Shaping an antibody against an Actinomyces Rieske protein

The target is a Rieske 2Fe-2S domain-containing protein from an unclassified Actinomyces, possibly just one domain of it. The site combines strands near the two ends of its chain with neighbouring loops.

Target sequence: MSFQVACEADLEPGNARAVTLNNSEGAELTIAVIRDTEGDWYAIDDTCPHGEVSLAEGDIGAACVECWAHSAEFDLRTGEETLPATSPVKTYPVKLVDQSVLVDLDN

Starting antibody Fv: VH: QVQLQQSGAELVRPGTSVKVSCKASGYTLTDYAIQWIKQRPGQGLEWIGVIIPELGYIDYNANFKGKATLTADKSSSIVYMQLSSLTSDDSAVYFCARNLEKTGTELAYWGQGTTLTVSS VL: DVVMTQTPLSLPVSLGDQASISCSSSQSLLRSNGNTYLHWYLQKPGQSPKLLIYKVSNRYSGVPDRFSGSGSGTYFTLKISRVEAEDLGVYFCSQFSLLRATFGGGTKLEIK

This is the structural model for those sequences.
């Protein structure tokens, strides 16, 4: 468990922010930090598995995000694609502490 | 009722180390960040660093890297700050503090302070 | 890191006077959600700091209504409408971002 500060917890519901972080091996990752329409927080890989499209720019619903270029929808809890199914996105543990979003890139 | 109880005053010699404790009660220690703050006599407040015991998260003011080391004993609800290579500049009152709520940023709960005197 | 600057460093008053203390930051404290995490503390001699005002203008529990805070962006003010003896001490502003806190240098409110 290796939590690091990703960003401030200042997103309104239904919004997202892409952030660039380094994992414990020094690899650079781009993470979509998402606050869904119900106010819950999630972190996923920002790149849609179907192409080079930012999921942080997608349409955010209740525990889901839809890629704007591919109409692919992902469950933010599991990363599983619902439609047009088959390519999951990696999810990461998220904690909110004192108006900061912390993410564990090493799971 | 949230309380932060700090260890008692210390009188130490230069070049030694000291470990100050902050015992949390009235809440679950692992859920909150604990901040540490220094105040020299007649001076302002200087932030030392932060520890979140449940997450293993620690961060420091650059001026205190190598000087302060923050640790926690989650089972006893105690956080510690060790100060090394003490000099007269380390003579101060040291506070631990916690935010009002998990989502808050205001430090509503403060320990009583630990006075450190480094005498030559 | 955000630098917080307070003025004045010392504010001599008579009891019953209005007092005004200023705090500025090296960058805007406004978050994208509209919140500003600028807080005020009072420290009486021999005591720990005590929370007075949070998020610019909200009085903490038990704080008299003679205390008020205002400001936005990079400039903030704490006002005491009628200074009482219990208000004497050192006032600190602070900001908080990304789990890091910084404090202003303090303003000592004292009798003339």
């Amino acid at each position: 468990m290796s939590f690091q500060v990703a960003c401030e917890a200042d997103l309104e519901p239904g919004n997202a922010r892409a952030v660039t972080l380094n994992n414990s091996e020094g690899a650079e990752l781009t993470i979509a930090v998402i606050r869904d329409t119900e106010g819950d927080w999630y972190a996923i890989d920002d790149t849609c598995p179907h192409g080079e499209v930012s999921l942080a720019e997608g349409d955010i619903g209740a525990a889901c995000v839809e890629c704007w270029a591919h109409s692919a929808e992902f469950d933010l809890r599991t990363g599983e694609e619902t439609l047009p199914a088959t390519s999951p996105v990696k999810t990461y543990p998220v904690k909110l502490v004192d108006q900061s979003v912390l993410v564990d890139l090493d799971n | 009722q949230v309380q932060l109880q700090q260890s008692g005053a210390e009188l130490v010699r230069p070049g030694t180390s000291v470990k100050v404790s902050c015992k949390a009660s009235g809440y679950t220690l692992t859920d909150y960040a604990i901040q540490w703050i220094k105040q020299r006599p007649g001076q302002g407040l200087e932030w030392i660093g932060v520890i979140i015991p449940e997450l293993g998260y620690i961060d420091y003011n650059a001026n205190f890297k190598g000087k302060a080391t923050l640790t926690a004993d989650k089972s006893s609800s105690i956080v510690y700050m060790q100060l090394s290579s003490l000099t007269s500049d380390d003579s101060a009152v040291y506070f631990c503090a916690r935010n009002l709520e998990k989502t808050g940023t205001e430090l509503a709960y403060w320990g009583q302070g630990t006075t450190l005197t480094v005498s030559s | 890191d955000v630098v917080m600057t307070q003025t004045p460093l010392s504010l001599p008053v008579s009891l019953g006077d209005q007092a005004s203390i200023s705090c500025s930051s090296s960058q805007s404290l406004l978050r994208s959600n509209g919140n500003t995490y600028l807080h005020w503390y009072l420290q009486k001699p021999g005591q720990s700091p005590k929370l007075l005002i949070y998020k610019v203008s909200n009085r903490y529990s038990g704080v008299p209504d003679r205390f008020s805070g205002s400001g936005s962006g990079t400039y903030f003010t704490l006002k005491i409408s009628r200074v009482e003896a219990e208000d004497l001490g050192v006032y600190f502003c602070s900001q908080f971002s990304l789990l890091r806190a910084t404090f202003g240098g303090g303003t000592k409110l004292e009798i003339k």

Numbering runs sequentially along each chain, and antibody residues are marked heavy or light. All structures and outcomes here are computed, with no experiment behind them. A script picks the swaps, and each candidate is built on and compared with the incumbent, the best design so far, replacing it only by doing better.

Heavy Glu101 only grazes target Asp98. True or false: heavy glutamate 101 to aspartate weakens predicted binding? False, it strengthens it, and the candidate becomes the incumbent. Aspartate is just as peripheral, so the contacts don't explain the gain.

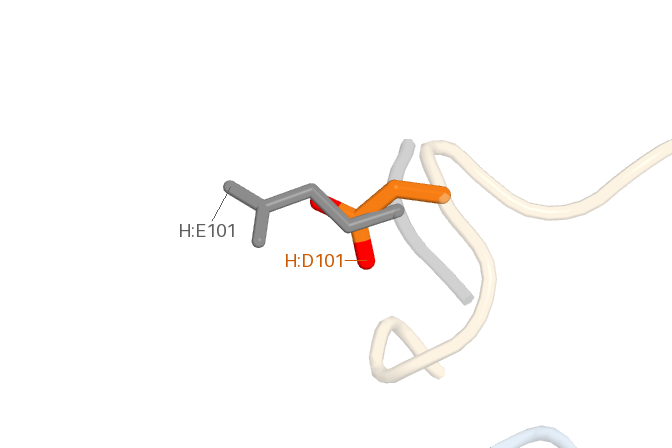
Heavy glutamate 101 to aspartate, with no target residue near enough to draw; close-ups show old side chains gray, new ones orange and target residues blue. In every panel, a dashed line is a polar contact in that particular model; the text goes by what most predictions agree on, which may be fewer bonds.

Light Ser32 hydrogen-bonds to target Asp10, while light Leu99 nestles among target Val5, Val97, Asp98, Ser100 and Leu102. Do light serine 32 to arginine and light leucine 99 to glutamate gain binding? No, predicted binding falls sharply. No reliable pose emerges, and a charge in that largely greasy patch is a plausible culprit.

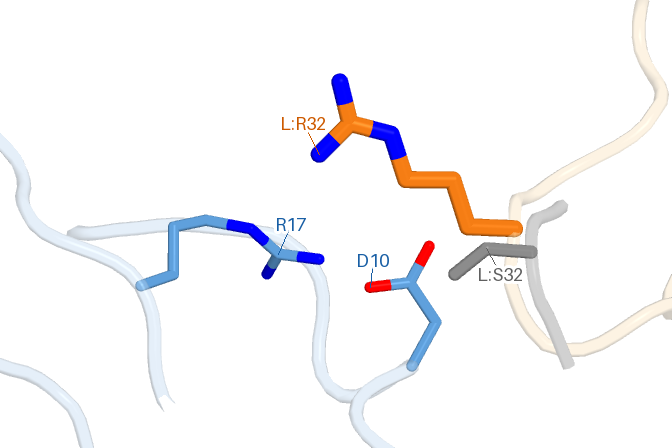
Light serine 32 to arginine, overlaid on the earlier pose near target Asp10 and Arg17.

Light Asn35 makes no lasting contact. Does binding survive light asparagine 35 to lysine? Yes, it is predicted to stay about level, and the incumbent remains. Lysine finds no steady partner either.

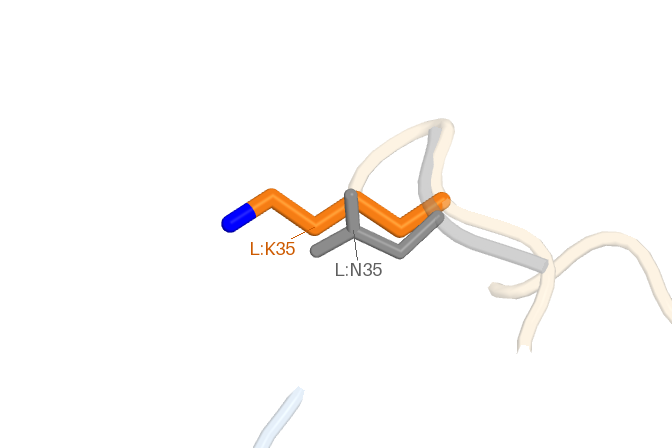
Light asparagine 35 to lysine, with no target residue near enough to draw.

Heavy Asn99 hydrogen-bonds to target Asp98, and light Ser97 to target Glu8. With heavy asparagine 99 to lysine and light serine 97 to glutamine, does the antibody hold tighter? Seemingly not; its modelled grip loosens greatly. Lysine forms a salt bridge with Asp98, but glutamine hardly reaches Glu8, and other bonds to Asp98 and Asp10 disappear. The longer side chains may push neighbours out of place.

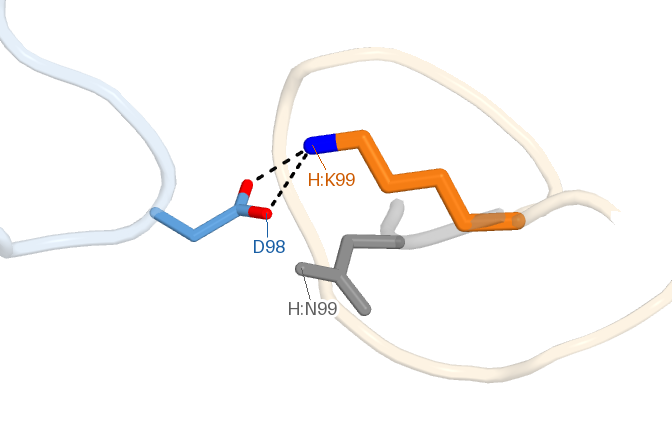
Heavy asparagine 99 to lysine, beside target Asp98.

Heavy Lys102 shares a backbone hydrogen bond with target Asp98, and light Ser32 bonds to target Asp10. True or false: heavy lysine 102 to asparagine with light serine 32 to leucine makes a weaker binder? False, predicted binding improves, and both swaps stay. Asparagine makes a backbone bond with target Gln99, leucine keeps one with Asp10 while resting against it, and light Asn33 adds another there. The loops may seat better, though neither swap can take the credit alone.

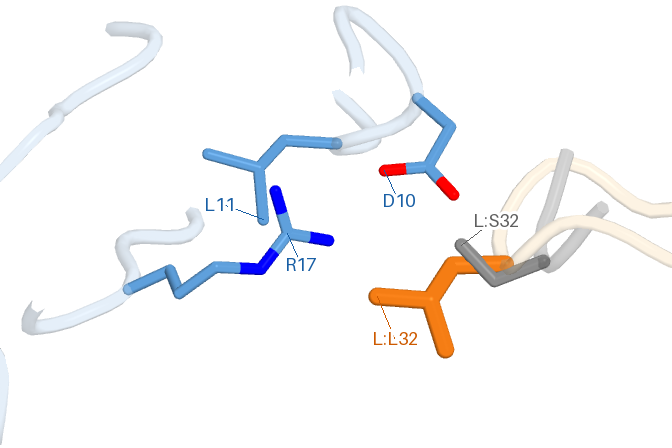
Light serine 32 to leucine, near target Asp10, Leu11 and Arg17.

Heavy Ala33 brushes target Val97 and Asp98, and heavy Ile52 leans on Val97. Do heavy alanine 33 to glutamate and heavy isoleucine 52 to leucine count as a gain? No, the prediction is a large loss, without a dependable pose. Glutamate may crowd the site and repel Asp98.

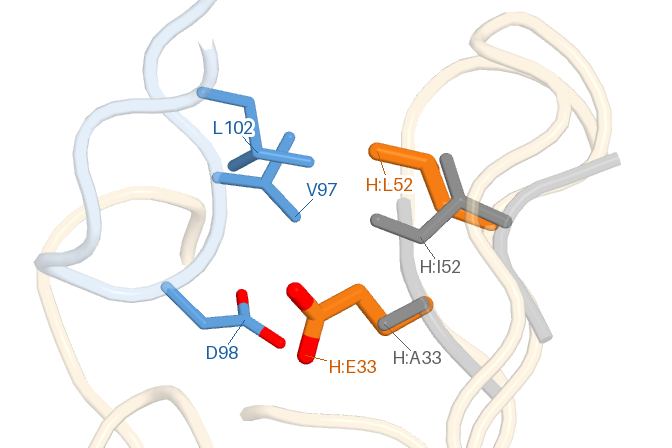
Heavy alanine 33 to glutamate and isoleucine 52 to leucine, overlaid on the earlier pose near target Val97 and Asp98.

Heavy Tyr57 covers target Gln4, Val5 and Leu102, and light Ser97 bonds to target Glu8. Does binding survive heavy tyrosine 57 to methionine and light serine 97 to aspartate? No, it weakens badly in the model. Methionine reaches target Phe3 and Leu102, but aspartate contacts nothing steadily, and light Arg31 loses its salt bridge to Glu8. Both the missing ring and an acid near Glu8 could hurt.

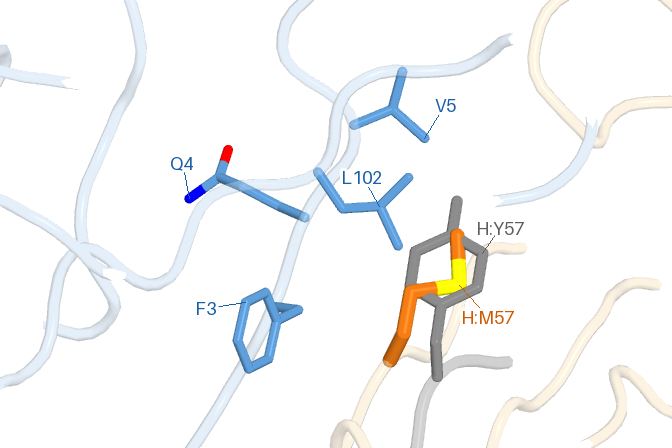
Heavy tyrosine 57 to methionine, near target Phe3, Gln4, Val5 and Leu102.

Heavy Leu55 lies against target Phe3 and Lys95, and light Leu99 fills the patch between target Val5 and Val97. Do heavy leucine 55 to isoleucine and light leucine 99 to histidine tighten the hold? Seemingly not; predicted binding is far weaker. The pose is uncertain, but a polar ring probably suits that patch poorly.

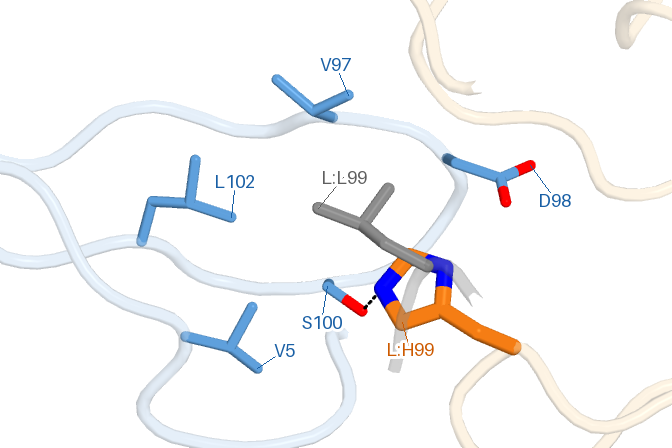
Light leucine 99 to histidine, near target Val5, Val97 and Leu102.

Heavy Tyr57 rests on target Gln4, Val5 and Leu102. True or false: heavy tyrosine 57 to serine weakens predicted binding? True, and severely. Serine bonds to the backbone of target Phe3, but the pose shifts. One hydrogen bond apparently cannot replace the ring's broad packing.

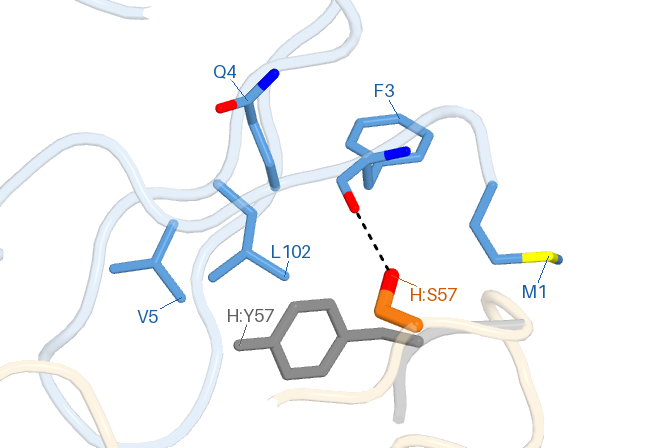
Heavy tyrosine 57 to serine, near target Phe3, Gln4, Val5 and Leu102.

Heavy Asn102 and heavy Thr105 both touch target Gln99. Do heavy asparagine 102 to threonine and heavy threonine 105 to histidine gain binding? No, predicted binding drops. Threonine keeps the backbone bond to Gln99 and histidine adds a bond to target Asp98, but light Tyr37 loses Gln99, perhaps displaced by the bulkier histidine.

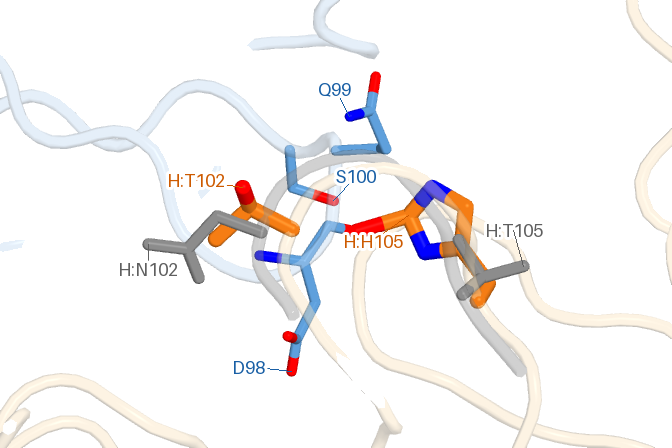
Heavy asparagine 102 to threonine and threonine 105 to histidine, near target Asp98 and Gln99.

Heavy Ala33 skims target Val97 and Asp98, which light Leu99 also contacts. Does binding survive heavy alanine 33 to valine and light leucine 99 to tryptophan? No, the computed loss is large. No trustworthy pose forms; both replacements are hydrophobic but bigger, suggesting too little room.

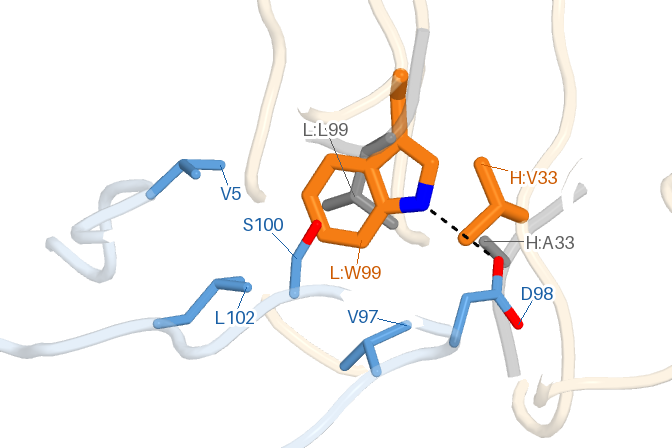
Heavy alanine 33 to valine and light leucine 99 to tryptophan, near target Val5, Val97 and Asp98.

Light Leu98 sits against target Val5, Cys7 and Glu8. Does light leucine 98 to phenylalanine hold on more tightly? Seemingly not; the predicted grip is much looser. This swap alone leaves the pose unresolved, perhaps because a rigid ring cannot fit where leucine does.

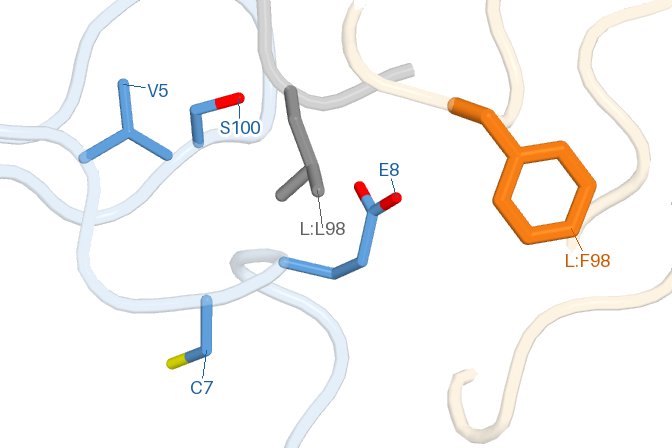
Light leucine 98 to phenylalanine, overlaid on the earlier pose near target Val5, Cys7 and Glu8.

Heavy Thr103 makes a backbone bond with target Gln99, and light Leu99 touches target Val5, Val97 and Leu102. True or false: heavy threonine 103 to asparagine with light leucine 99 to glutamine binds less well? True, far less well by prediction, with no convincing pose. Glutamine is near leucine's size, so its polarity may be the trouble.

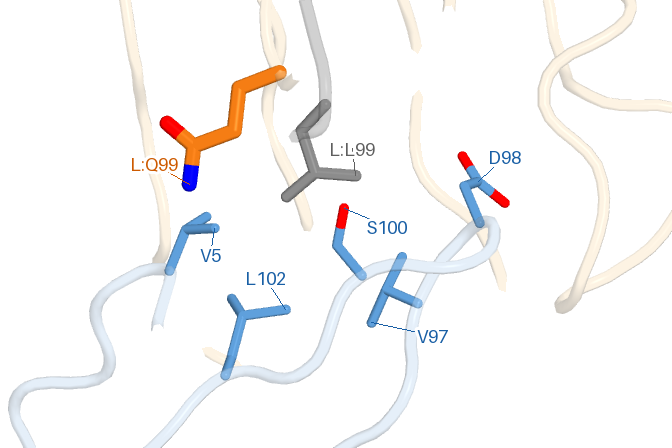
Light leucine 99 to glutamine, overlaid on the earlier pose near target Val5, Val97 and Leu102.

Heavy Leu55 meets target Phe3 and Lys95, and light Tyr37 hydrogen-bonds to target Gln99. Are heavy leucine 55 to tyrosine and light tyrosine 37 to methionine a gain? No, predicted binding is about neutral, so neither is kept. The new tyrosine also reaches target Val97, while methionine only grazes Gln99 and heavy Thr103 loses its bond there. Gains and losses may cancel.

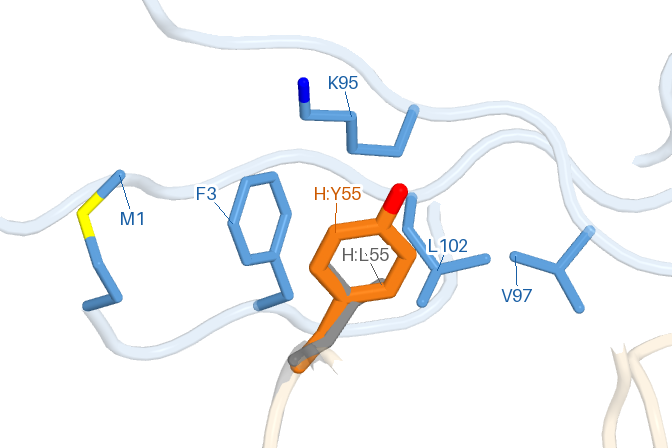
Heavy leucine 55 to tyrosine, near target Phe3, Lys95 and Val97.

Heavy Asn99 both touches and hydrogen-bonds to target Asp98. Does binding survive heavy asparagine 99 to glycine? No, it is predicted to weaken greatly. Glycine makes no steady contact, suggesting that Asp98 needs a partner here, though added loop flexibility could also contribute.

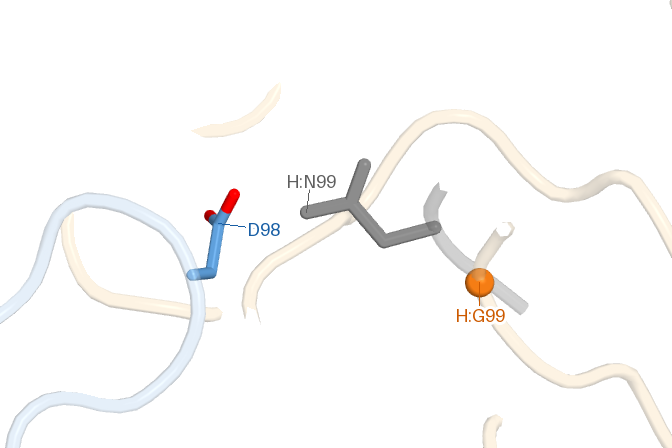
Heavy asparagine 99 to glycine, beside target Asp98.

Heavy Glu54 just brushes target Met1, and heavy Tyr57 covers target Gln4, Val5 and Leu102. Do heavy glutamate 54 to lysine and heavy tyrosine 57 to glycine tighten the grip? Seemingly not; it is far looser in the model, with no settled pose. Given the serine result, losing the ring is the likelier cause.

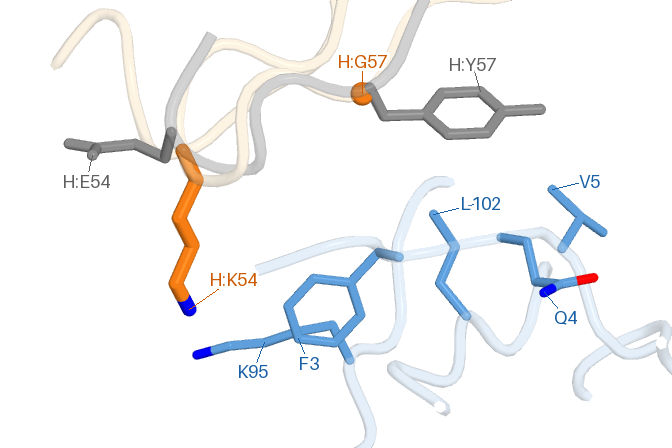
Heavy glutamate 54 to lysine and tyrosine 57 to glycine, overlaid on the earlier pose near target Phe3, Val5 and Leu102.

Light Arg31 forms a salt bridge with target Glu8, and light Leu98 touches target Val5, Cys7 and Glu8. True or false: light arginine 31 to lysine with light leucine 98 to aspartate weakens predicted binding? True, by a wide margin. Lysine stays in contact without the bridge, aspartate puts a negative charge beside Glu8, and light Ser97 loses its bond there. Repulsion probably compounds the lost attraction.

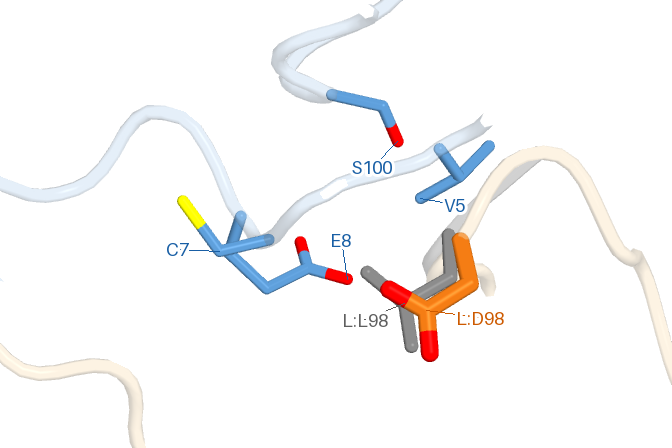
Light leucine 98 to aspartate, near target Val5, Cys7 and Glu8.

Heavy Asn99 hydrogen-bonds to target Asp98, and light Phe96 presses against it. Do heavy asparagine 99 to threonine and light phenylalanine 96 to isoleucine gain binding? Yes, predicted binding rises, and both are kept. Threonine preserves the bond and the packing, while isoleucine and light Leu99 make no steady contact with Asp98. A compact hydrogen-bond donor seems to suit heavy 99, but the contacts don't explain the gain or say which swap provides it.

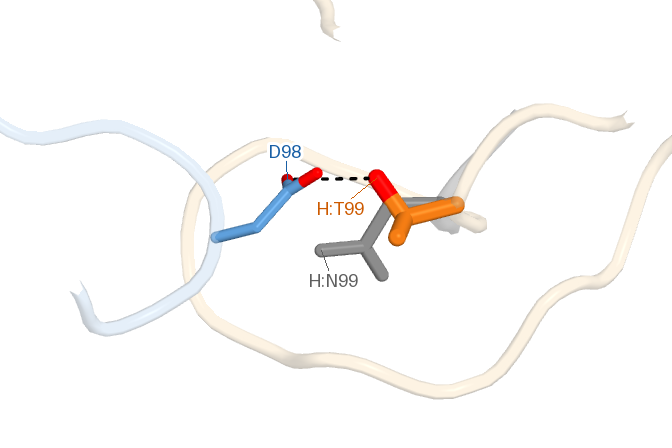
Heavy asparagine 99 to threonine, beside target Asp98.

That candidate is the overall best, with a confidently modelled interface and far better predicted binding than the start. It carries heavy Thr99, Asp101 and Asn102, and light Leu32 and Ile96.

Final sequences: VH: QVQLQQSGAELVRPGTSVKVSCKASGYTLTDYAIQWIKQRPGQGLEWIGVIIPELGYIDYNANFKGKATLTADKSSSIVYMQLSSLTSDDSAVYFCARTLDNTGTELAYWGQGTTLTVSS VL: DVVMTQTPLSLPVSLGDQASISCSSSQSLLRLNGNTYLHWYLQKPGQSPKLLIYKVSNRYSGVPDRFSGSGSGTYFTLKISRVEAEDLGVYFCSQISLLRATFGGGTKLEIK

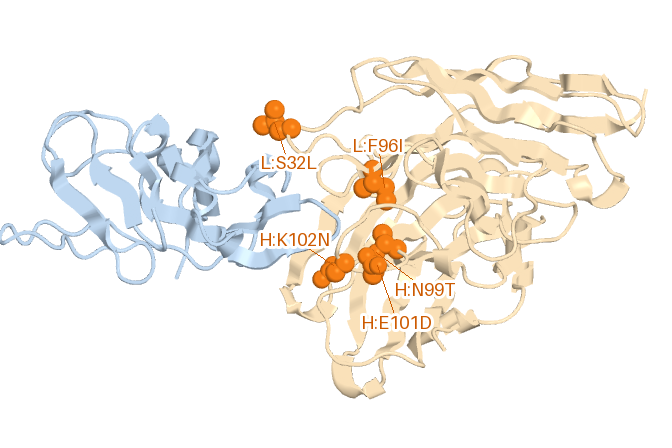
The final complex, target pale blue and binder pale orange, with changed side chains as orange spheres.

For this target, the predictions favor well-fitted hydrophobic cover over Val5, Val97 and Leu102: an aromatic ring at heavy 57 and leucines at light 98 and 99, flanked by heavy Ile52 and Leu55. Every replacement of light Leu99 fares badly, although each comes with a second swap.

Around that core, they favor a compact hydrogen-bond donor at heavy 99 for target Asp98, light Arg31 and Ser97 for target Glu8, and backbone bonds from light 32 and 33 to target Asp10. Heavy Thr103, heavy Thr105 and light Tyr37 hold target Gln99, and heavy Asp31 pairs with target Lys95. The predictions argue against acids near Glu8 or Asp98's hydrophobic neighbours, extra bulk at heavy 33 or light 98 and 99, and trading close packing for an isolated polar bond.